Researcher: This site mixes oily and aromatic side chains with glutamates, so a binder has to cover the greasy patches without stranding a charge. The target is a GIY-YIG domain-containing protein from the Parcubacteria group, and the binder is a nanobody.

Target: MKKEYRYYIYIVSNFNRTTYYTGLTNNILRRIIEHREGFGSNFTKKYSLKYLVYYEYYRYIDQAINREKEIKKWRREKKIALISEINPEQNDLSAEIFDSYGINKNNYKEILEDIKNLSSRADARDL

Starting nanobody: EVQLVESGGGLVQAGGSLRLSCVASGITFSGNAMAWYRQPPGNERDWVATIQPLATRYADSVKGRFTVSRDNAKNTLYLQMNSLEPEDTATYYCWDRGTKIWGQGTLVTVSS

A model of the two together, with the target as the first chain:
Amino acid sequence: MKKEYRYYIYIVSNFNRTTYYTGLTNNILRRIIEHREGFGSNFTKKYSLKYLVYYEYYRYIDQAINREKEIKKWRREKKIALISEINPEQNDLSAEIFDSYGINKNNYKEILEDIKNLSSRADARDL
Amino acid sequence: EVQLVESGGGLVQAGGSLRLSCVASGITFSGNAMAWYRQPPGNERDWVATIQPLATRYADSVKGRFTVSRDNAKNTLYLQMNSLEPEDTATYYCWDRGTKIWGQGTLVTVSS
């Protein structure tokens, strides 16, 4: 029986929802915090892509990789159409994800500090 | 074969409540998004709510009045609708992102 793995493809955007970035992660919580705090890629930092507007869950890494490659090729309008199927107002999904992981104002600083202190390059090698 | 079947619609007075159900067969909920849409008479389908493993979202027009939930053991998606208004009159559809399948719909009529 295979062990269940959690892979997410996700789309982040800027405040005005004019620029989009598609990514893949096995740790959606950490990745969202990284984008919000400016530890993302040079591209996501440059354009302040801090707001999670879409994600999909995959059990197997090959499925997630194939989906990420597919979405990365899309023009912006096609990405917006995808987002609009389940989040037409392009609301930031981060708060609800924080709630699902038990993240609140009392423990957020500790979690952010742990992320800063980790050499997260090891986790990036997994993705 | 994958099917989604909505139920629980009916006639209700303004201010009332209804609970819609969407029973899935032929799929196991995969952790992908499921959504409720509604189609008012003579209009296009509008998004109502989405449930994902880590987040729920609501259209502004229903926020605070409607609650989406699911029971994975029963393969059932729910929409609890409170404080219903005549503008909520529509055929309500459930939708599954993983299969891109729609249900056949259940009619909700809210009278004043």

Modeller: All structures and outcomes here are computed, not measured. Numbering runs sequentially along each chain, without an antibody scheme.

Researcher: The first mutant changes the binder's N to R at position 32 and R to M at position 97. N32 in CDR1 grazes target Y57. R97 in CDR3 hydrogen-bonds to target Y54 and forms salt bridges with E56 and E85, though near positive R67.

Modeller: Predicted affinity falls, and the binding geometry becomes uncertain. Losing the salt bridges may matter, but either replacement could be responsible.

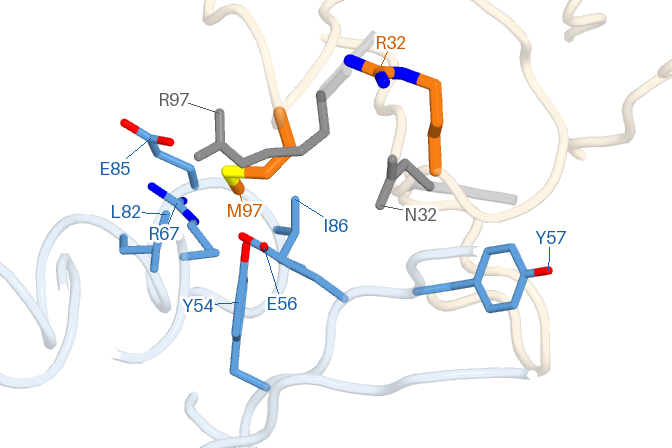
R to M at position 97 and N to R at position 32 near target Y54, E56, Y57 and E85, with old side chains gray, new ones orange and target residues blue. Each close-up shows one of several predicted models, with close polar atoms joined by dashes; the text follows the consensus of the predictions, so the two can differ.

Researcher: What about G to R at position 98, a CDR3 residue with no lasting target contact?

Modeller: It is predicted to bind more tightly and becomes the current lead. The arginine finds no steady partner either, so contacts don't explain the gain.

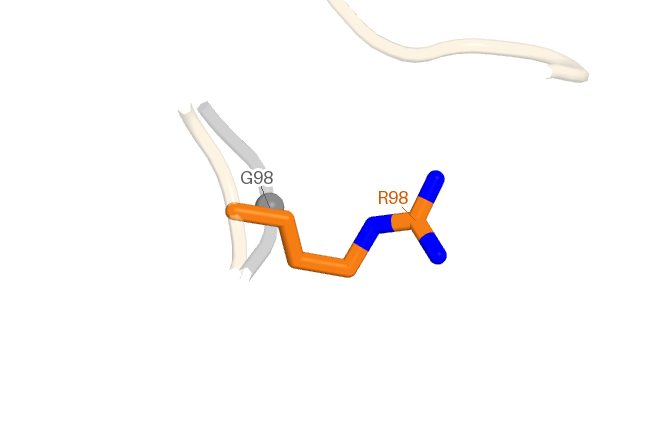
G to R at position 98, with no target residue close enough to draw.

Researcher: Next is L to E at position 54, in CDR2. The leucine nestles against target Y8, I97 and Y101, while its backbone hydrogen-bonds to target Y55.

Modeller: Predicted affinity falls sharply, with no reliable pose. A carboxylate probably pays heavily for shedding water in this hydrophobic pocket.

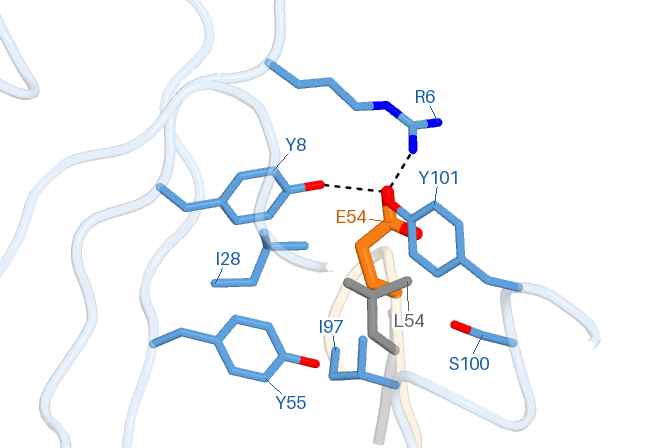
L to E at position 54, among target Y8, Y55, I97 and Y101.

Researcher: And L to Y at position 54, in that same pocket?

Modeller: That is predicted to impair binding, and the placement is unclear. The rigid ring may fit less well than leucine.

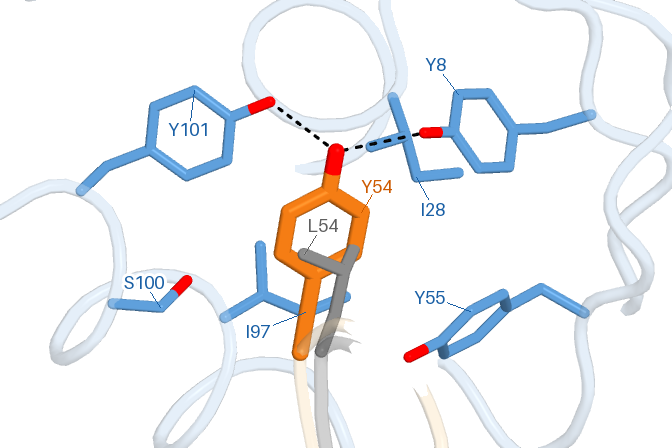
L to Y at position 54, among target Y8, Y55, I97 and Y101.

Researcher: Take A to P at position 33, where the CDR1 alanine rests on target I86.

Modeller: The modelled interface deteriorates and no clear pose emerges. Proline may crowd the contact or distort the backbone.

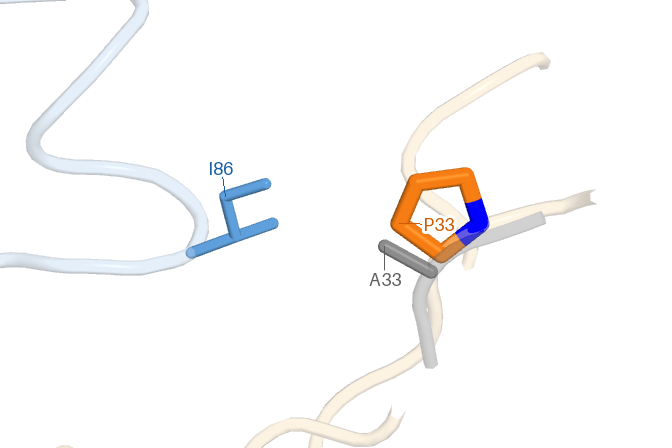
A to P at position 33, beside target I86.

Researcher: In CDR2, consider Q to N at position 52 with Y to R at position 58. Q52 lies against target Y55 and hydrogen-bonds to its backbone; the binder's Y58 skims target E89 and N91.

Modeller: The pair is predicted to be deleterious, leaving the docking uncertain. The shorter asparagine might miss that backbone, though its effect isn't isolated.

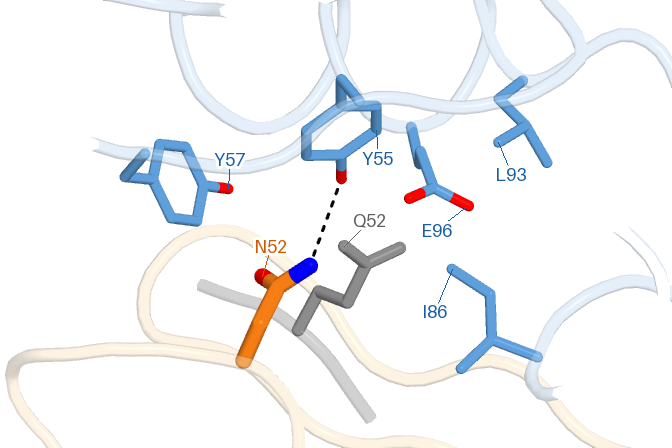
Q to N at position 52, near target Y55, Y57 and I86.

Researcher: How about T to W at position 56? This CDR2 residue's backbone hydrogen-bonds to target E96.

Modeller: It is predicted to bind more weakly. Without a trustworthy pose, the cause stays open.

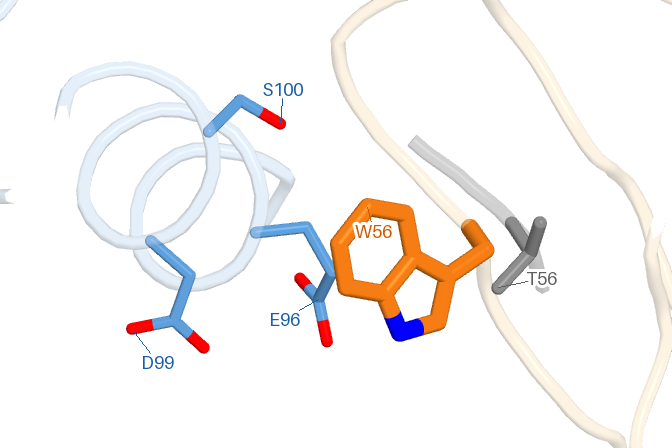
T to W at position 56, near target E96, D99 and S100.

Researcher: Now A to V at position 33 with R to K at position 97. Both old residues touch target I86, and the arginine pairs with E85 near R67.

Modeller: Predicted affinity falls, and the pose is poorly defined. Keeping the positive charge isn't enough in this pairing, though valine's bulk could equally be at fault.

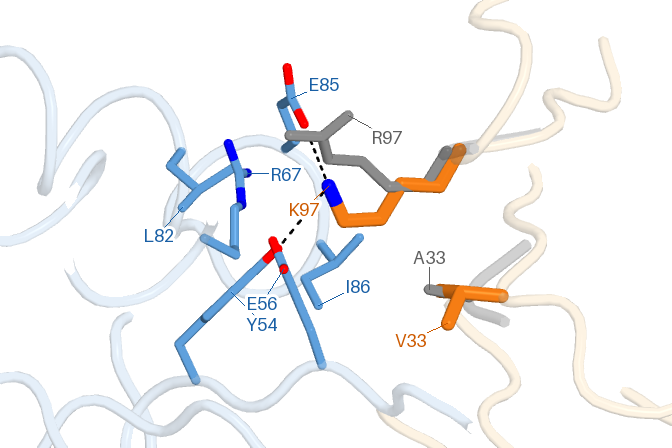
A to V at position 33 and R to K at position 97, near target E56, E85 and I86.

Researcher: What does A to G at position 55 do? This CDR2 alanine leans on target E96.

Modeller: Predicted affinity rises greatly, making this the current lead. Glycine only brushes target Y55 and E96, and the binder's T56 loses its backbone hydrogen bond to E96. Perhaps glycine's backbone freedom lets the loop seat better, since the binder's L54 now also reaches target S100.

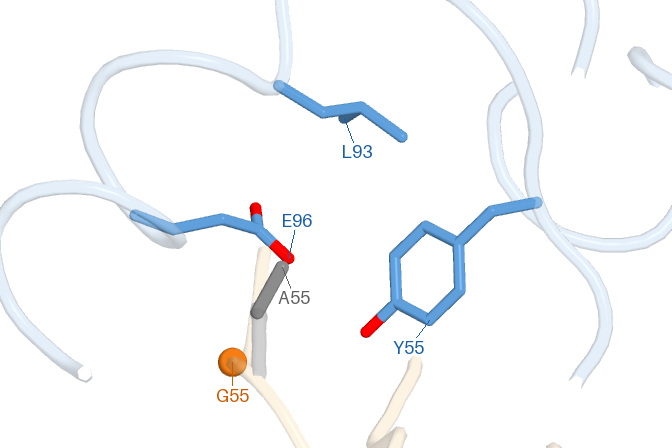
A to G at position 55, near target Y55, L93 and E96.

Researcher: Suppose we combine L to E at position 54 with R to N at position 57. The leucine fills its pocket. R57 in CDR2 hydrogen-bonds to the target's I86 backbone, touches N87 and L93, and pairs with E96.

Modeller: The modelled interface deteriorates badly, with no dependable pose. Glutamate was already costly alone, and losing the salt bridge may add to that.

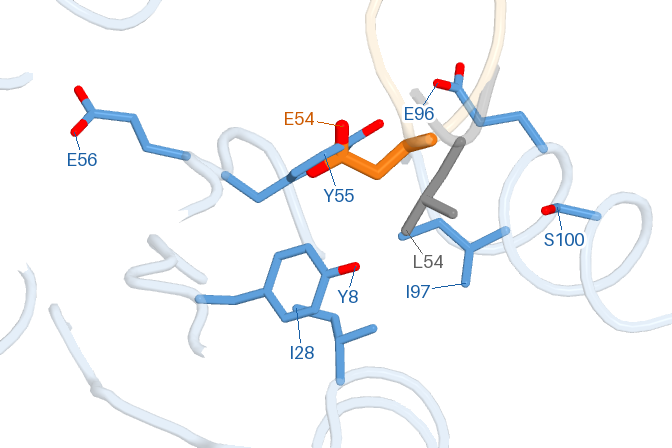
L to E at position 54, laid onto the earlier design's pose near target Y8, Y55 and I97.

Researcher: Then L to A at position 54, in the pocket, with R to F at position 97? The arginine now hydrogen-bonds to target Y54, pairs with E56 and touches I86.

Modeller: This is predicted to bind far more weakly, and its position is unresolved. Alanine would leave the pocket underfilled and phenylalanine cannot make those polar bonds, but their shares are unknown.

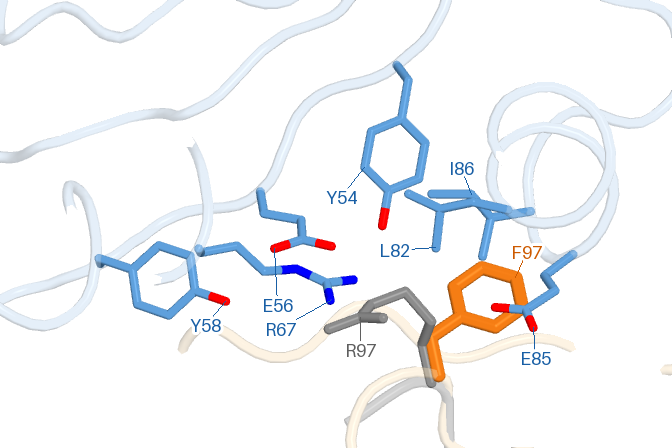
R to F at position 97, laid onto the earlier design's pose near target Y54, E56 and I86.

Researcher: Does L to Y at position 54 behave differently beside the new glycine? The leucine touches target Y8, Y55, I97, S100 and Y101.

Modeller: Predicted affinity falls again. Yet tyrosine hydrogen-bonds to target Y8 and Y101 and also reaches I28 and E96, while the binder's N32 gains a hydrogen bond to the target's Y57 backbone. Those contacts don't explain the loss; strain or the cost of burying a hydroxyl might.

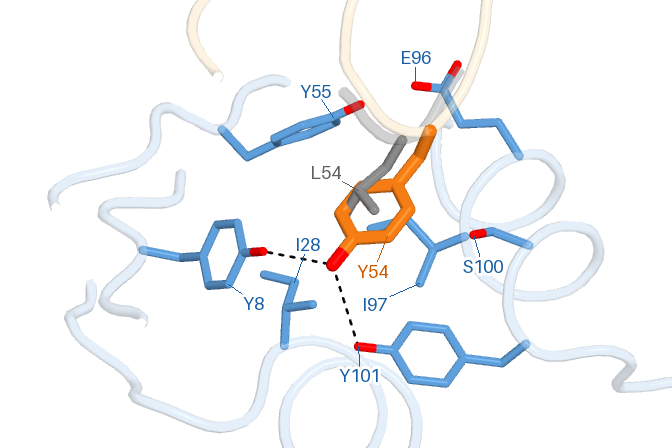
L to Y at position 54, among target Y8, I28, I97 and Y101.

Researcher: Consider G to Y at position 55 with R to W at position 97. The glycine grazes target Y55 and E96; the arginine bonds to target Y54 and E56.

Modeller: Together they are predicted to be strongly deleterious, and no convincing pose remains. Tyrosine would remove glycine's freedom, although this mutant alone can't assign blame.

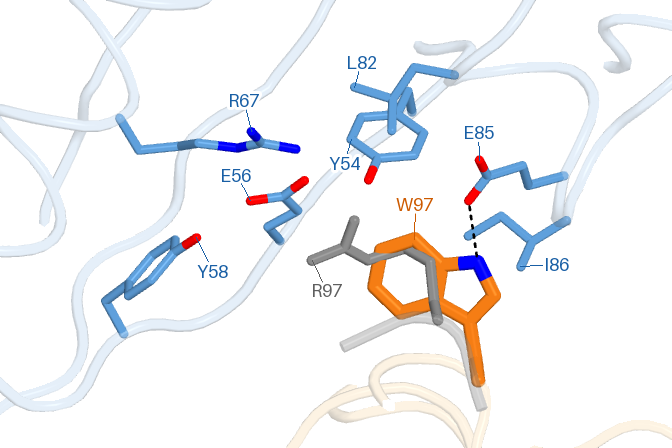
R to W at position 97, near target Y54, E56 and I86.

Researcher: And R to W at position 97, with the same starting contacts, alongside T to F at position 56, where threonine now just brushes target E96?

Modeller: That is predicted to be neutral, so the current lead stays. Phenylalanine hardly engages E96. Tryptophan keeps the hydrogen bond to target Y54 and lies against E56, while the binder's W95 gains contact with target I86. The salt bridge seems dispensable here, which points to tyrosine as the previous mutant's main problem.

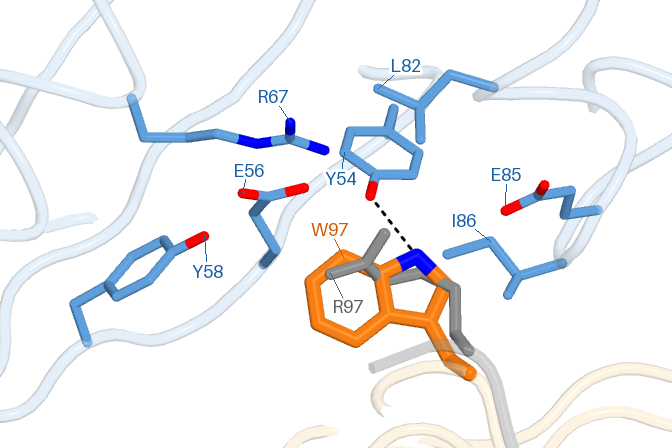
R to W at position 97, beside target Y54, E56 and I86.

Researcher: What about L to D at position 54, where leucine sits among the target's tyrosines and I97?

Modeller: Predicted affinity falls steeply, and the docking is unreliable. Like glutamate, aspartate probably brings charge where a nonpolar surface is needed.

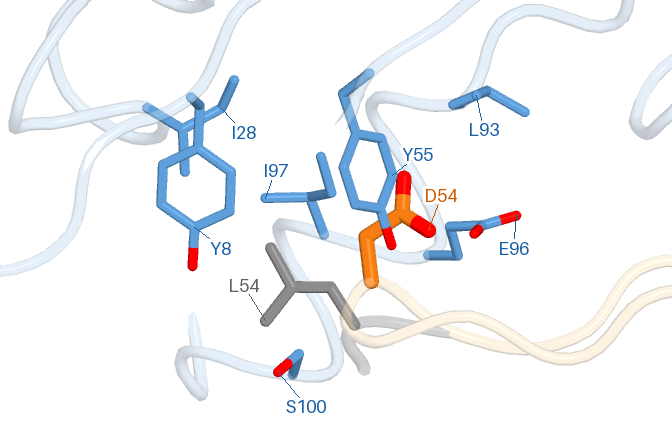
L to D at position 54, laid onto the earlier design's pose near target Y8, Y55 and I97.

Researcher: Next, L to F at position 54 with R to T at position 97, starting from the same pocket contacts and the bonds to target Y54 and E56.

Modeller: They are predicted to impair binding. Phenylalanine occupies the pocket, extending to target I28 and E96. Threonine loses the polar bonds and only skims target I86, and the binder's K100 ends up near the like charge of target R67. Any of these could contribute.

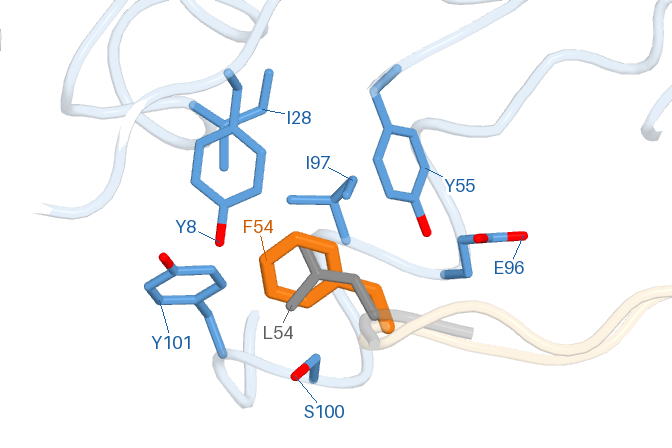
L to F at position 54, among target Y8, I28, I97 and Y101.

Researcher: In CDR1, take G to D at position 31. Glycine makes glancing contact with target Y57.

Modeller: Predicted affinity is essentially unchanged, so it isn't kept. Aspartate rests on target Y57, but the binder's R97 loses its hydrogen bond to target Y54, possibly cancelling the benefit.

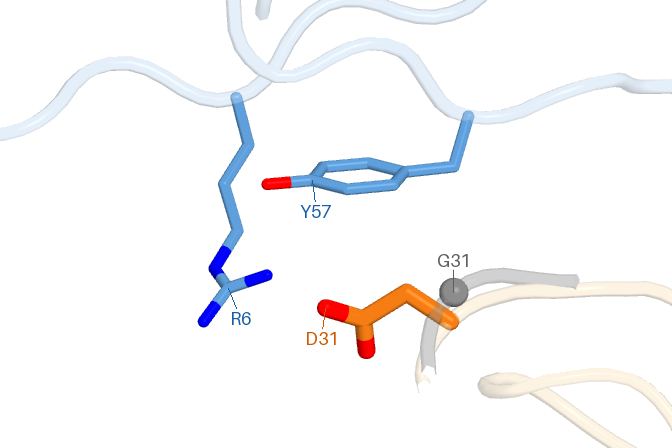
G to D at position 31, near target R6 and Y57.

Researcher: And F to I at position 29 with S to D at position 30? Neither old CDR1 residue has a steady target contact.

Modeller: The modelled interface improves, and both replacements are kept. Aspartate sits against target K3 and Y5, forming a salt bridge with the lysine and a hydrogen bond with the tyrosine. That plausibly explains the gain, though isoleucine, which has no steady contact, could help by shaping the loop.

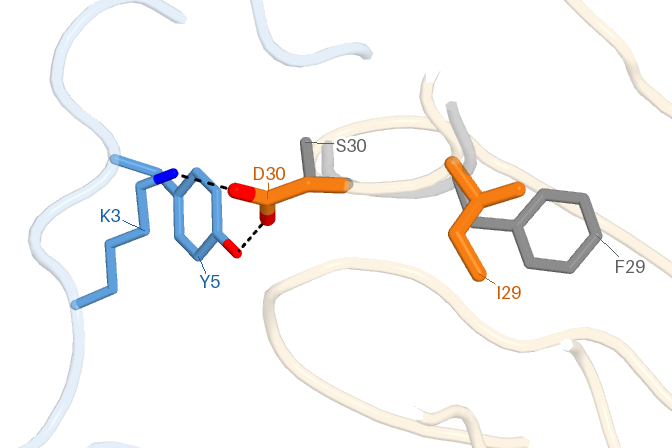
F to I at position 29 and S to D at position 30, near target K3 and Y5.

Researcher: Which design is best overall?

Modeller: That last mutant, carrying I29, D30, G55 and R98. It is predicted to bind far more tightly than the starting nanobody, with a confidently modelled interface.

Final nanobody: EVQLVESGGGLVQAGGSLRLSCVASGITIDGNAMAWYRQPPGNERDWVATIQPLGTRYADSVKGRFTVSRDNAKNTLYLQMNSLEPEDTATYYCWDRRTKIWGQGTLVTVSS

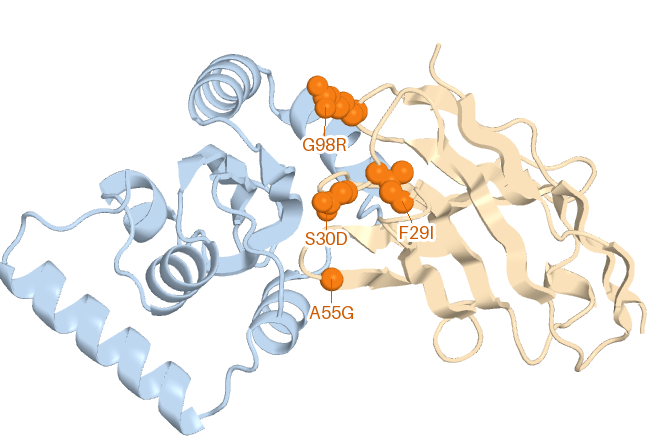
The final complex, with the target pale blue, the binder pale orange and side chains that differ from the start as orange spheres.

Researcher: So what does this target want from a binder?

Modeller: The predictions favor leucine at binder position 54, filling the pocket of target Y8, Y55, I97 and Y101, with glycine next to it at 55. They favor retaining the binder's Q52, T50, R57 and Y37, which hydrogen-bond to the target backbone at Y55, I86 and E85, and a small alanine at 33 against target I86.

Around these, the favored design matches charges: binder D30 with target K3, R57 with E96, R97 with E56 and K100 with E85. Position 97 appears to suit a large hydrogen-bond donor that reaches target Y54, and arginine at 98 helps for unclear reasons. The predictions argue against acids or tyrosine at binder position 54, proline at 33, tryptophan at 56 and probably bulk at 55.